The target was a glycosyltransferase from Planctomycetota. The binder was modelled against a largely helical site with an adjoining loop, where nonpolar and aromatic side chains lay among charged ones.

Target sequence: MRVAHVITRMILGGAQENTLLTCEDLLRIHEDDVLLVTGPPLGPEGSLLERAQAHQVPLAMIPSLRREVHPWHDVVAYRHIRRVIEGFRPDVVHTHSAKAGILGRAAATAAHVPAIATGC

Starting minibinder, 66 residues: QSLLNMSAEEKDAYVNKRLETMDLQLAQTMAMLMDAALERGKYGSASKKQIKSFKKKFEARAKELQ

The two are predicted to dock like this:
């Protein structure tokens, strides 16, 4: 099964750690193809990107995907997420957080992804 | 293209250019984001007036694409 996880940022936090653990388990235990789609880990909370890389979790970076609402950033982020989804061809897109949820679901719907799930 | 230091006029021109190529899903999603920003009072670097203007543009574009 091909699974894409879309989350706004991979900072140190419970939800982000759970997302990363899920990706690691899908990759290692279930022999699934996984892709973690995320924006830059901006802010003071730190980054889980180094752990994702160390555990060989495939990453797609969306530089314009930010927590704050910015119409120009958000249009660019949507188009980038959609291109990544179309290229990866997931069976499932799983979205986490508010911004990634809104943009990720719209992009996955436009890309005709068979199943779209919301985290938490 | 620098996303950090765009003037209000540059932001408006950027969004207007993107209106011509966006699909229905994006137009509807952007209108929803503008509503959420207005409801919460969080605009990033855009003004409240700009967000209201962008909302109307995205809504009009969504109607054109339906």
């Amino acid at each position: 099964m091909r699974v894409a996880h879309v989350i706004t940022r991979m900072i140190l936090g419970g939800a982000q750690e759970n997302t990363l653990l899920t990706c690691e388990d899908l990759l290692r235990i279930h022999e699934d193809d996984v892709l973690l789609v995320t924006g830059p880990p901006l802010g003071p909370e730190g980054s889980l990107l180094e752990r994702a890389q160390a555990h060989q979790v495939p990453l797609a970076m969306i530089p314009s995907l930010r927590r704050e609402v910015h119409p120009w950033h958000d249009v660019v982020a949507y188009r980038h997420i959609r291109r990544v989804i179309e290229g990866f061809r997931p069976d499932v897109v799983h979205t986490h957080s508010a911004k990634a949820g809104i943009l990720g679901r719209a992009a996955a719907t436009a890309a005709h992804v068979p199943a779209i799930a919301t985290g938490c | 293209q620098s996303l950090l230091n765009m003037s209000a006029e540059e932001k408006d021109a950027y969004v207007n250019k993107r209106l011509e190529t966006m699909d229905l899903q994006l137009a509807q999603t952007m209108a929803m984001l503008m509503d959420a920003a207005l409801e919460r009072g969080k605009y990033g670097s855009a003004s409240k007036k700009q967000i209201k203007s962008f909302k109307k543009k995205f809504e009009a574009r969504a109607k054109e694409l339906q």

All structures and binding outcomes described here were computed predictions, and none was measured experimentally.

In the starting model, binder Leu3, Lys11 and Tyr14 gathered around target Trp72. The binder's second helix ran across target Val69, Pro71, Val75, Tyr78, Ile102 and Ala106, while its third also met Pro71. This design was the first baseline, meaning the best design so far, against which a variant was judged.

## Variant 1

Mutating arginine 18 to valine and leucine 26 to isoleucine left predicted binding about the same, and the baseline was kept. Val18, in the first helix, rested against target Val75, which arginine had only grazed. Ile26, in the second, retained target Tyr78 but exchanged Val75 for Arg79, suggesting a redistribution of contacts with little net gain.

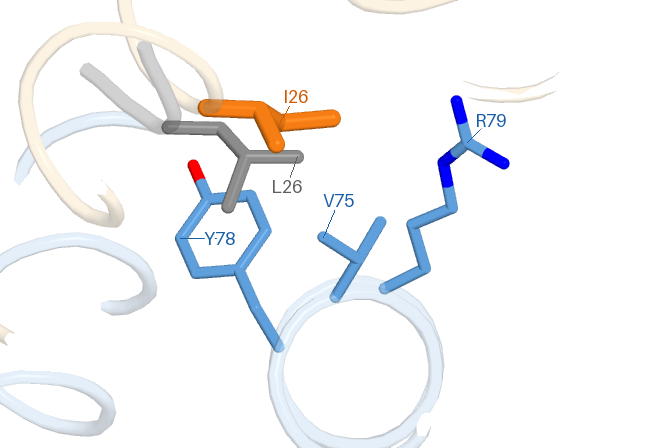
Leucine 26 to isoleucine near target Val75, Tyr78 and Arg79, with the old side chain gray, the new one orange and target residues blue. Each close-up shows one of several predicted models, with close polar atoms joined by dashes; the text goes by what most predictions agree on, which may be fewer bonds.

## Variant 2

Methionine 30 to glutamine, methionine 34 to histidine and tyrosine 43 to arginine were together predicted to impair binding. The binder could no longer be placed reliably. Both second-helix methionines had covered target Pro71, so polar replacements may have weakened a hydrophobic patch, although the loop mutation at 43 could have contributed.

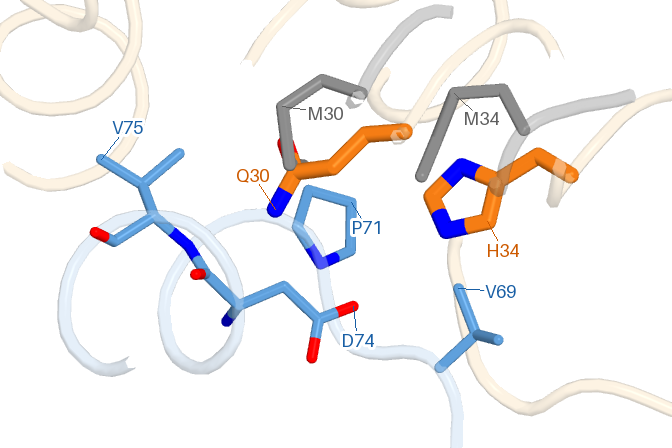
Methionine 30 to glutamine and methionine 34 to histidine, laid onto the earlier pose beside target Val69, Pro71, Asp74 and Val75.

## Variant 3

The combination of arginine 18 to leucine, aspartate 23 to threonine and glutamine 25 to glutamate was predicted to improve binding and became the baseline. Leu18 lightly touched target Trp72, Val75 and Arg79. Neither Thr23 nor Glu25 held a steady contact, and the salt bridge from loop position 23 to target Arg82 disappeared. These contacts did not explain the gain, though removing a positive charge near target Arg79 may have helped.

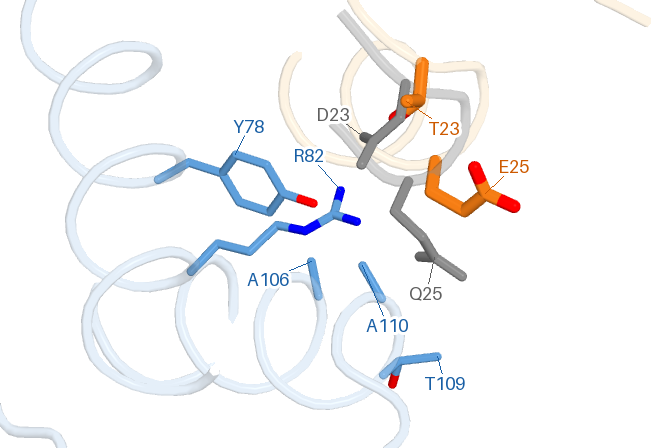
Glutamine 25 to glutamate and aspartate 23 to threonine, with target Tyr78, Arg82, Ala106, Thr109 and Ala110.

## Variant 4

Leucine 26 to tryptophan was predicted to impair binding severely. Leucine had lain against target Tyr78, whereas the variant had no dependable placement. The bulky indole probably did not fit the available space.

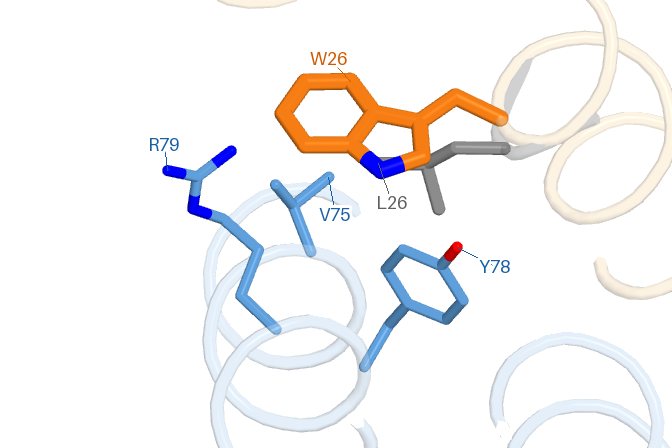
Leucine 26 to tryptophan beside target Val75, Tyr78 and Arg79.

## Variant 5

Changing threonine 21 to alanine impaired predicted binding. This first-helix threonine had only brushed target Arg79, yet the binding pose became uncertain without it. Its hydroxyl may have mattered, but so faint a contact offered little explanation.

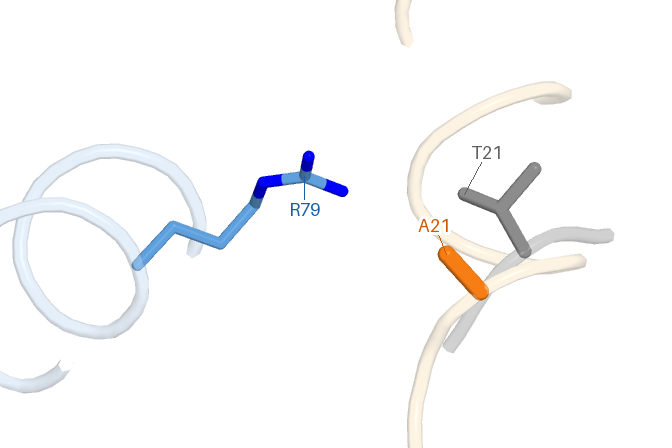
Threonine 21 to alanine beside target Arg79.

## Variant 6

Threonine 29 to phenylalanine, methionine 30 to lysine and alanine 46 to isoleucine were predicted to impair binding greatly. No reliable complex emerged. Binder Thr29 had contacted target Ile102 and Ala106, and Met30 had spanned target Pro71, Asp74 and Val75. Added bulk or a buried charge on this helix face could have been responsible, but no mutation was isolated.

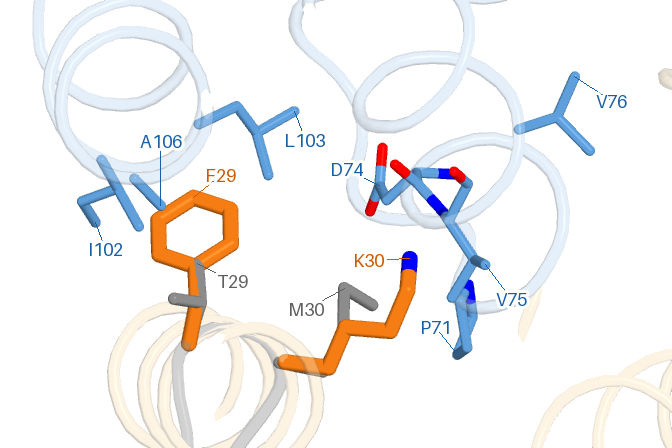
Threonine 29 to phenylalanine and methionine 30 to lysine, laid onto the earlier pose near target Pro71, Asp74, Val75, Ile102 and Ala106.

## Variant 7

With tyrosine 14 to phenylalanine, predicted binding was essentially unchanged, so tyrosine stayed. The first-helix ring kept target Trp72 and also reached Val75 and Arg79. Losses elsewhere, including the contact of binder Val15 with target Trp72, may have offset the gains.

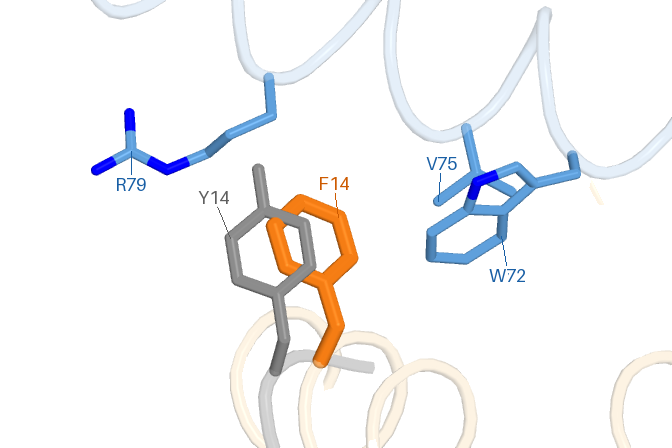
Tyrosine 14 to phenylalanine near target Trp72, Val75 and Arg79, with the old binder laid onto the new pose.

## Variant 8

A variant carrying methionine 22 to glutamine, leucine 33 to lysine and alanine 46 to leucine was predicted to impair binding sharply. Its position on the target was unresolved. The two loop residues had made only glancing contacts, but Leu33 had nestled against target Asp74, Lys99 and Ile102. A lysine there plausibly sacrificed hydrophobic packing and brought like charges together.

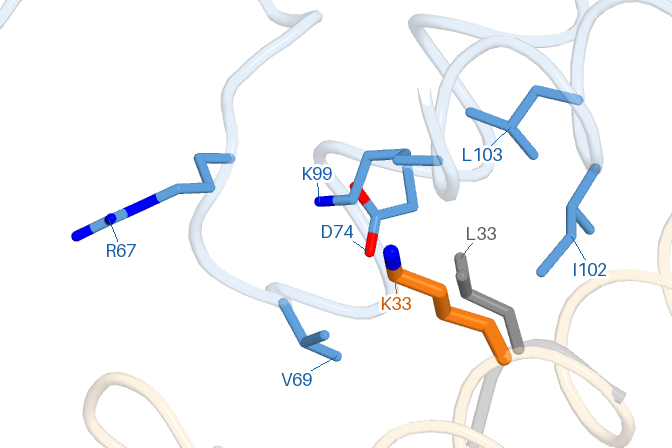
Leucine 33 to lysine, laid onto the earlier pose near target Arg67, Asp74, Lys99 and Ile102.

## Variant 9

Leucine 3 to asparagine, methionine 30 to proline and phenylalanine 54 to methionine strongly impaired predicted binding, leaving no trustworthy pose. Binder Leu3 had covered target Trp72 and His73, and Phe54 had met target Pro71 and Trp72. The mutations may have eroded this nonpolar cover, and proline may also have distorted the second helix.

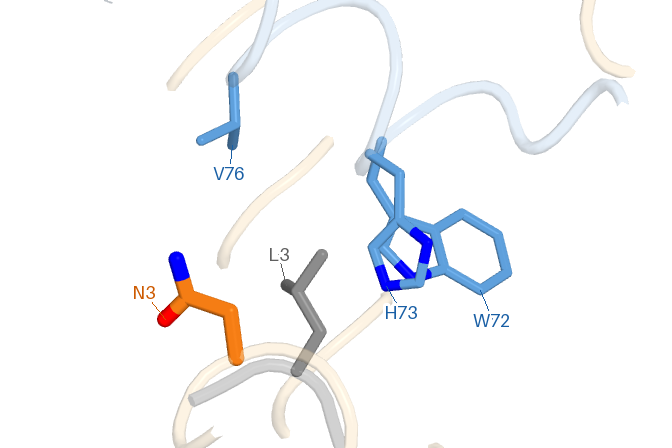
Leucine 3 to asparagine, laid onto the earlier pose beside target Trp72, His73 and Val76.

## Variant 10

Pairing leucine 18 to lysine with serine 45 to methionine was predicted to impair binding. Loop residue Ser45 had skimmed target His70, and Leu18 had lain near target Val75 and Arg79. Restoring positive charge at 18 may have been unfavorable, though the new contacts were too uncertain to tell.

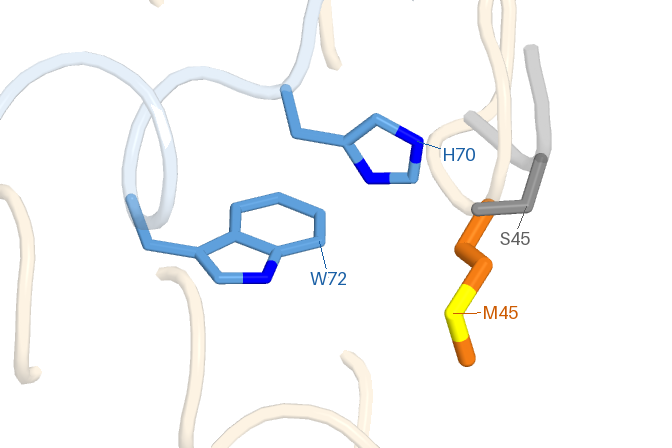
Serine 45 to methionine near target His70 and Trp72.

## Variant 11

Together, lysine 11 to arginine and alanine 37 to isoleucine were predicted to improve binding, and both entered the baseline. Ile37, in the second helix, packed against target Val69, which alanine had scarcely reached. Binder positions 11 and 14 lost contact with target Trp72, while Phe58 gained it. Fuller coverage of Val69 was a plausible cause, but the mutations were not tested separately.

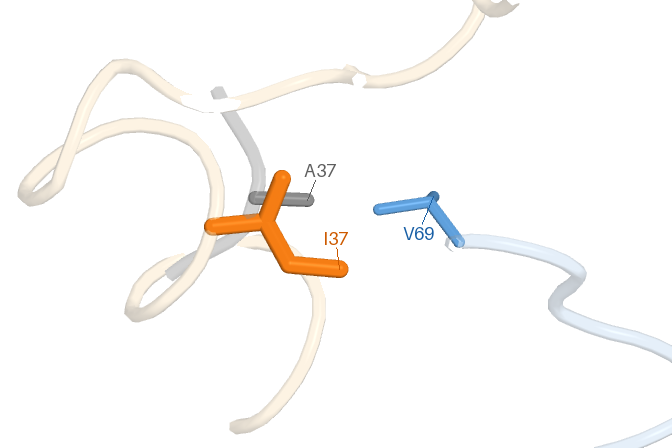
Alanine 37 to isoleucine beside target Val69.

## Variant 12

Alanine 46 to leucine was predicted to improve binding greatly and was carried forward. Alanine in this loop had just grazed target Val69, whereas leucine reached Pro71, probably burying more of its nonpolar ring. The same mutation had appeared in variant 8, where its companions or the earlier baseline may have masked the benefit.

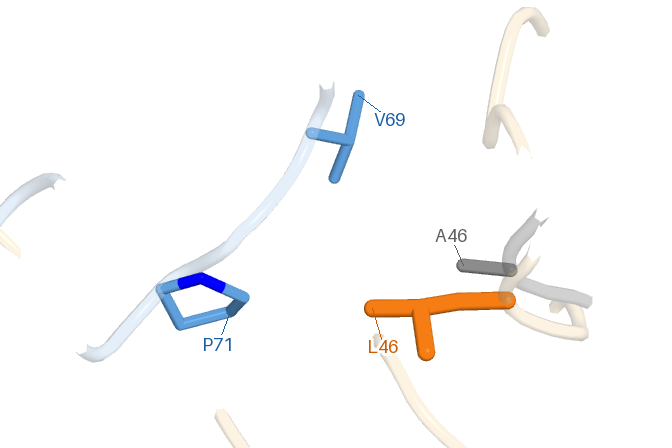
Alanine 46 to leucine near target Val69 and Pro71.

## Variant 13

Leucine 46 to methionine made little difference to predicted binding, and leucine was retained. Both side chains sat against target Pro71, suggesting that either medium-sized hydrophobic residue could serve.

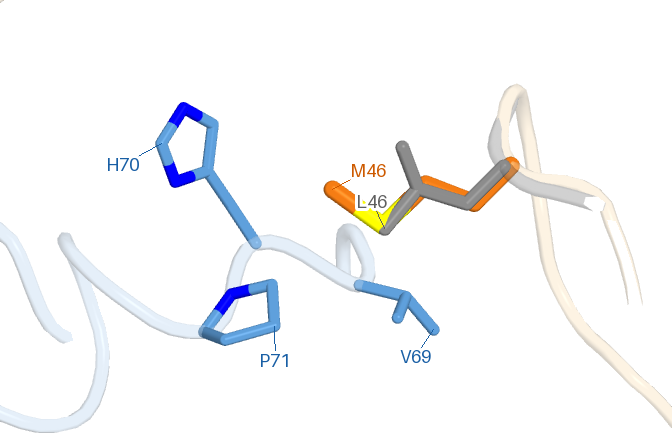
Leucine 46 to methionine near target Val69, His70 and Pro71.

## Variant 14

Leucine 26 to glutamate, leucine 33 to asparagine and arginine 40 to alanine, all in the second helix, were predicted to impair binding. Glu26 formed a salt bridge with target Arg79 and Asn33 a hydrogen bond with target Asp74, while position 40 lost a marginal contact. Binder Leu18 and Met30, however, parted from target Val75 and Pro71, respectively. The new polar bonds apparently did not repay the lost hydrophobic burial.

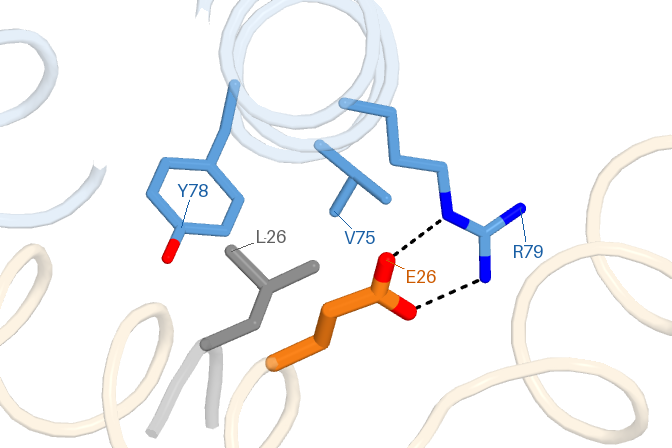
Leucine 26 to glutamate beside target Val75, Tyr78 and Arg79.

## Variant 15

Mutating leucine 46 to phenylalanine and phenylalanine 54 to leucine impaired predicted binding. Both positions kept their partners, and Phe46 added target His70. In the binder's third helix, Lys57 lost target Trp72 and Phe58 lost target Pro71 and Val75, so the swap may have unseated that helix.

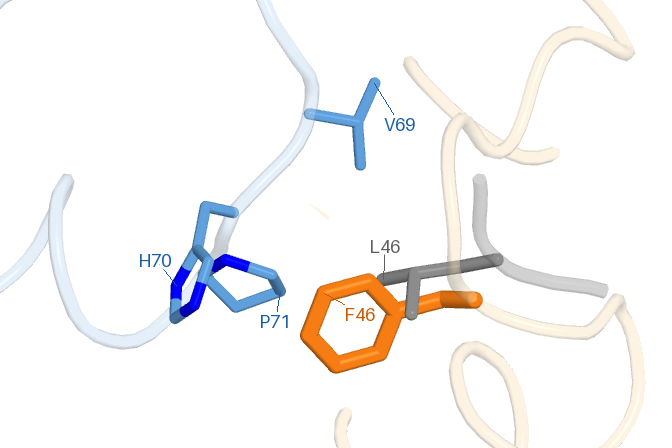
Leucine 46 to phenylalanine near target Val69, His70 and Pro71.

## Variant 16

Leucine 18 to arginine, methionine 34 to arginine and phenylalanine 58 to tyrosine were predicted to impair binding. The original residues had covered the patch around target Pro71, Trp72 and Val75. The binder now adopted a different pose, with Arg18 and Arg34 forming salt bridges to target Asp25 and Asp32, and Tyr58 hydrogen bonding to target His30. The arginines probably suited the original nonpolar patch poorly.

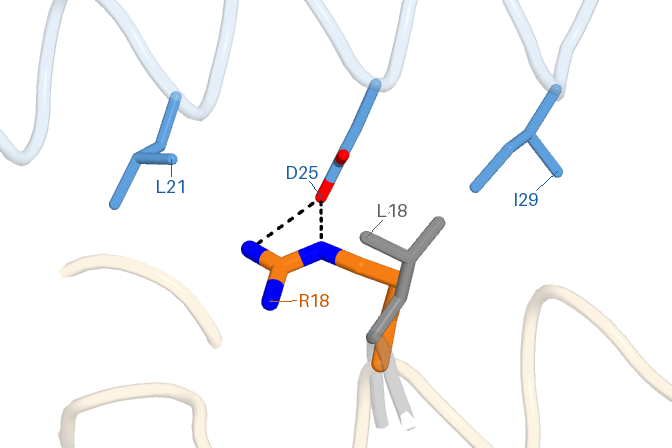
Leucine 18 to arginine near target Leu21, Asp25 and Ile29, with the old binder laid onto the new pose.

## Variant 17

Glutamine 1 to methionine with leucine 26 to phenylalanine was predicted to impair binding severely, and no credible pose remained. The terminal glutamine had hardly touched target Val76, whereas Leu26 had pressed against target Tyr78. As in variant 4, an aromatic ring at 26 may have been too large.

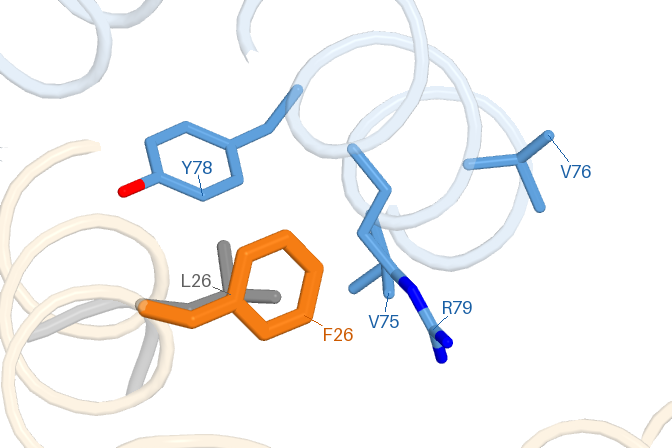
Leucine 26 to phenylalanine, laid onto the earlier pose near target Val75, Val76, Tyr78 and Arg79.

## Variant 18

Combining leucine 18 to arginine with leucine 26 to glutamine greatly impaired predicted binding. The leucines had between them covered target Trp72, Val75, Val76 and Tyr78. The variant could not be positioned with confidence, plausibly because charged and polar groups had replaced that hydrophobic cover.

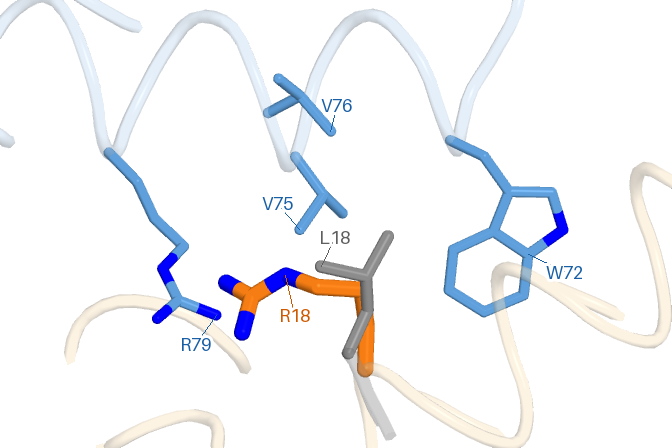
Leucine 18 to arginine, laid onto the earlier pose near target Trp72, Val75, Val76 and Arg79.

## Final design

Variant 12 was the best design and was predicted to bind far better than the start. It carried Arg11, Leu18, Thr23, Glu25, Ile37 and Leu46.

Final sequence: QSLLNMSAEERDAYVNKLLETMTLELAQTMAMLMDAILERGKYGSLSKKQIKSFKKKFEARAKELQ

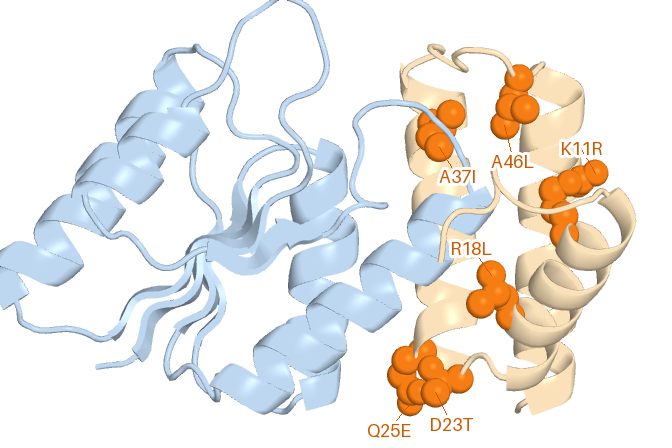
The final complex, with the target pale blue, the binder pale orange and side chains that differ from the start as orange spheres.

The predictions favored broad hydrophobic coverage of target Pro71, Trp72 and Val75, supplied chiefly by binder Leu3, Val15, Leu18, Leu19, Met22, Met30, Met34, Phe54 and Phe58. The clearest single gain came from leucine at 46, where methionine did about as well. Further along the site, they favored leucine or isoleucine at 26 against target Tyr78, leucine at 33 against target Ile102, and threonine at 21, which hydrogen bonded to target Arg79 in the final model. Leucine at 18 and isoleucine at 37, the latter against target Val69, were supported only in combinations.

The predictions argued against tryptophan at 26 and alanine at 21. Less directly, because the mutations came in groups, they disfavored phenylalanine at 26, proline at 30, positive charge at 18, and polar or charged residues at 26, 30, 33 and 34, even when these formed new salt bridges.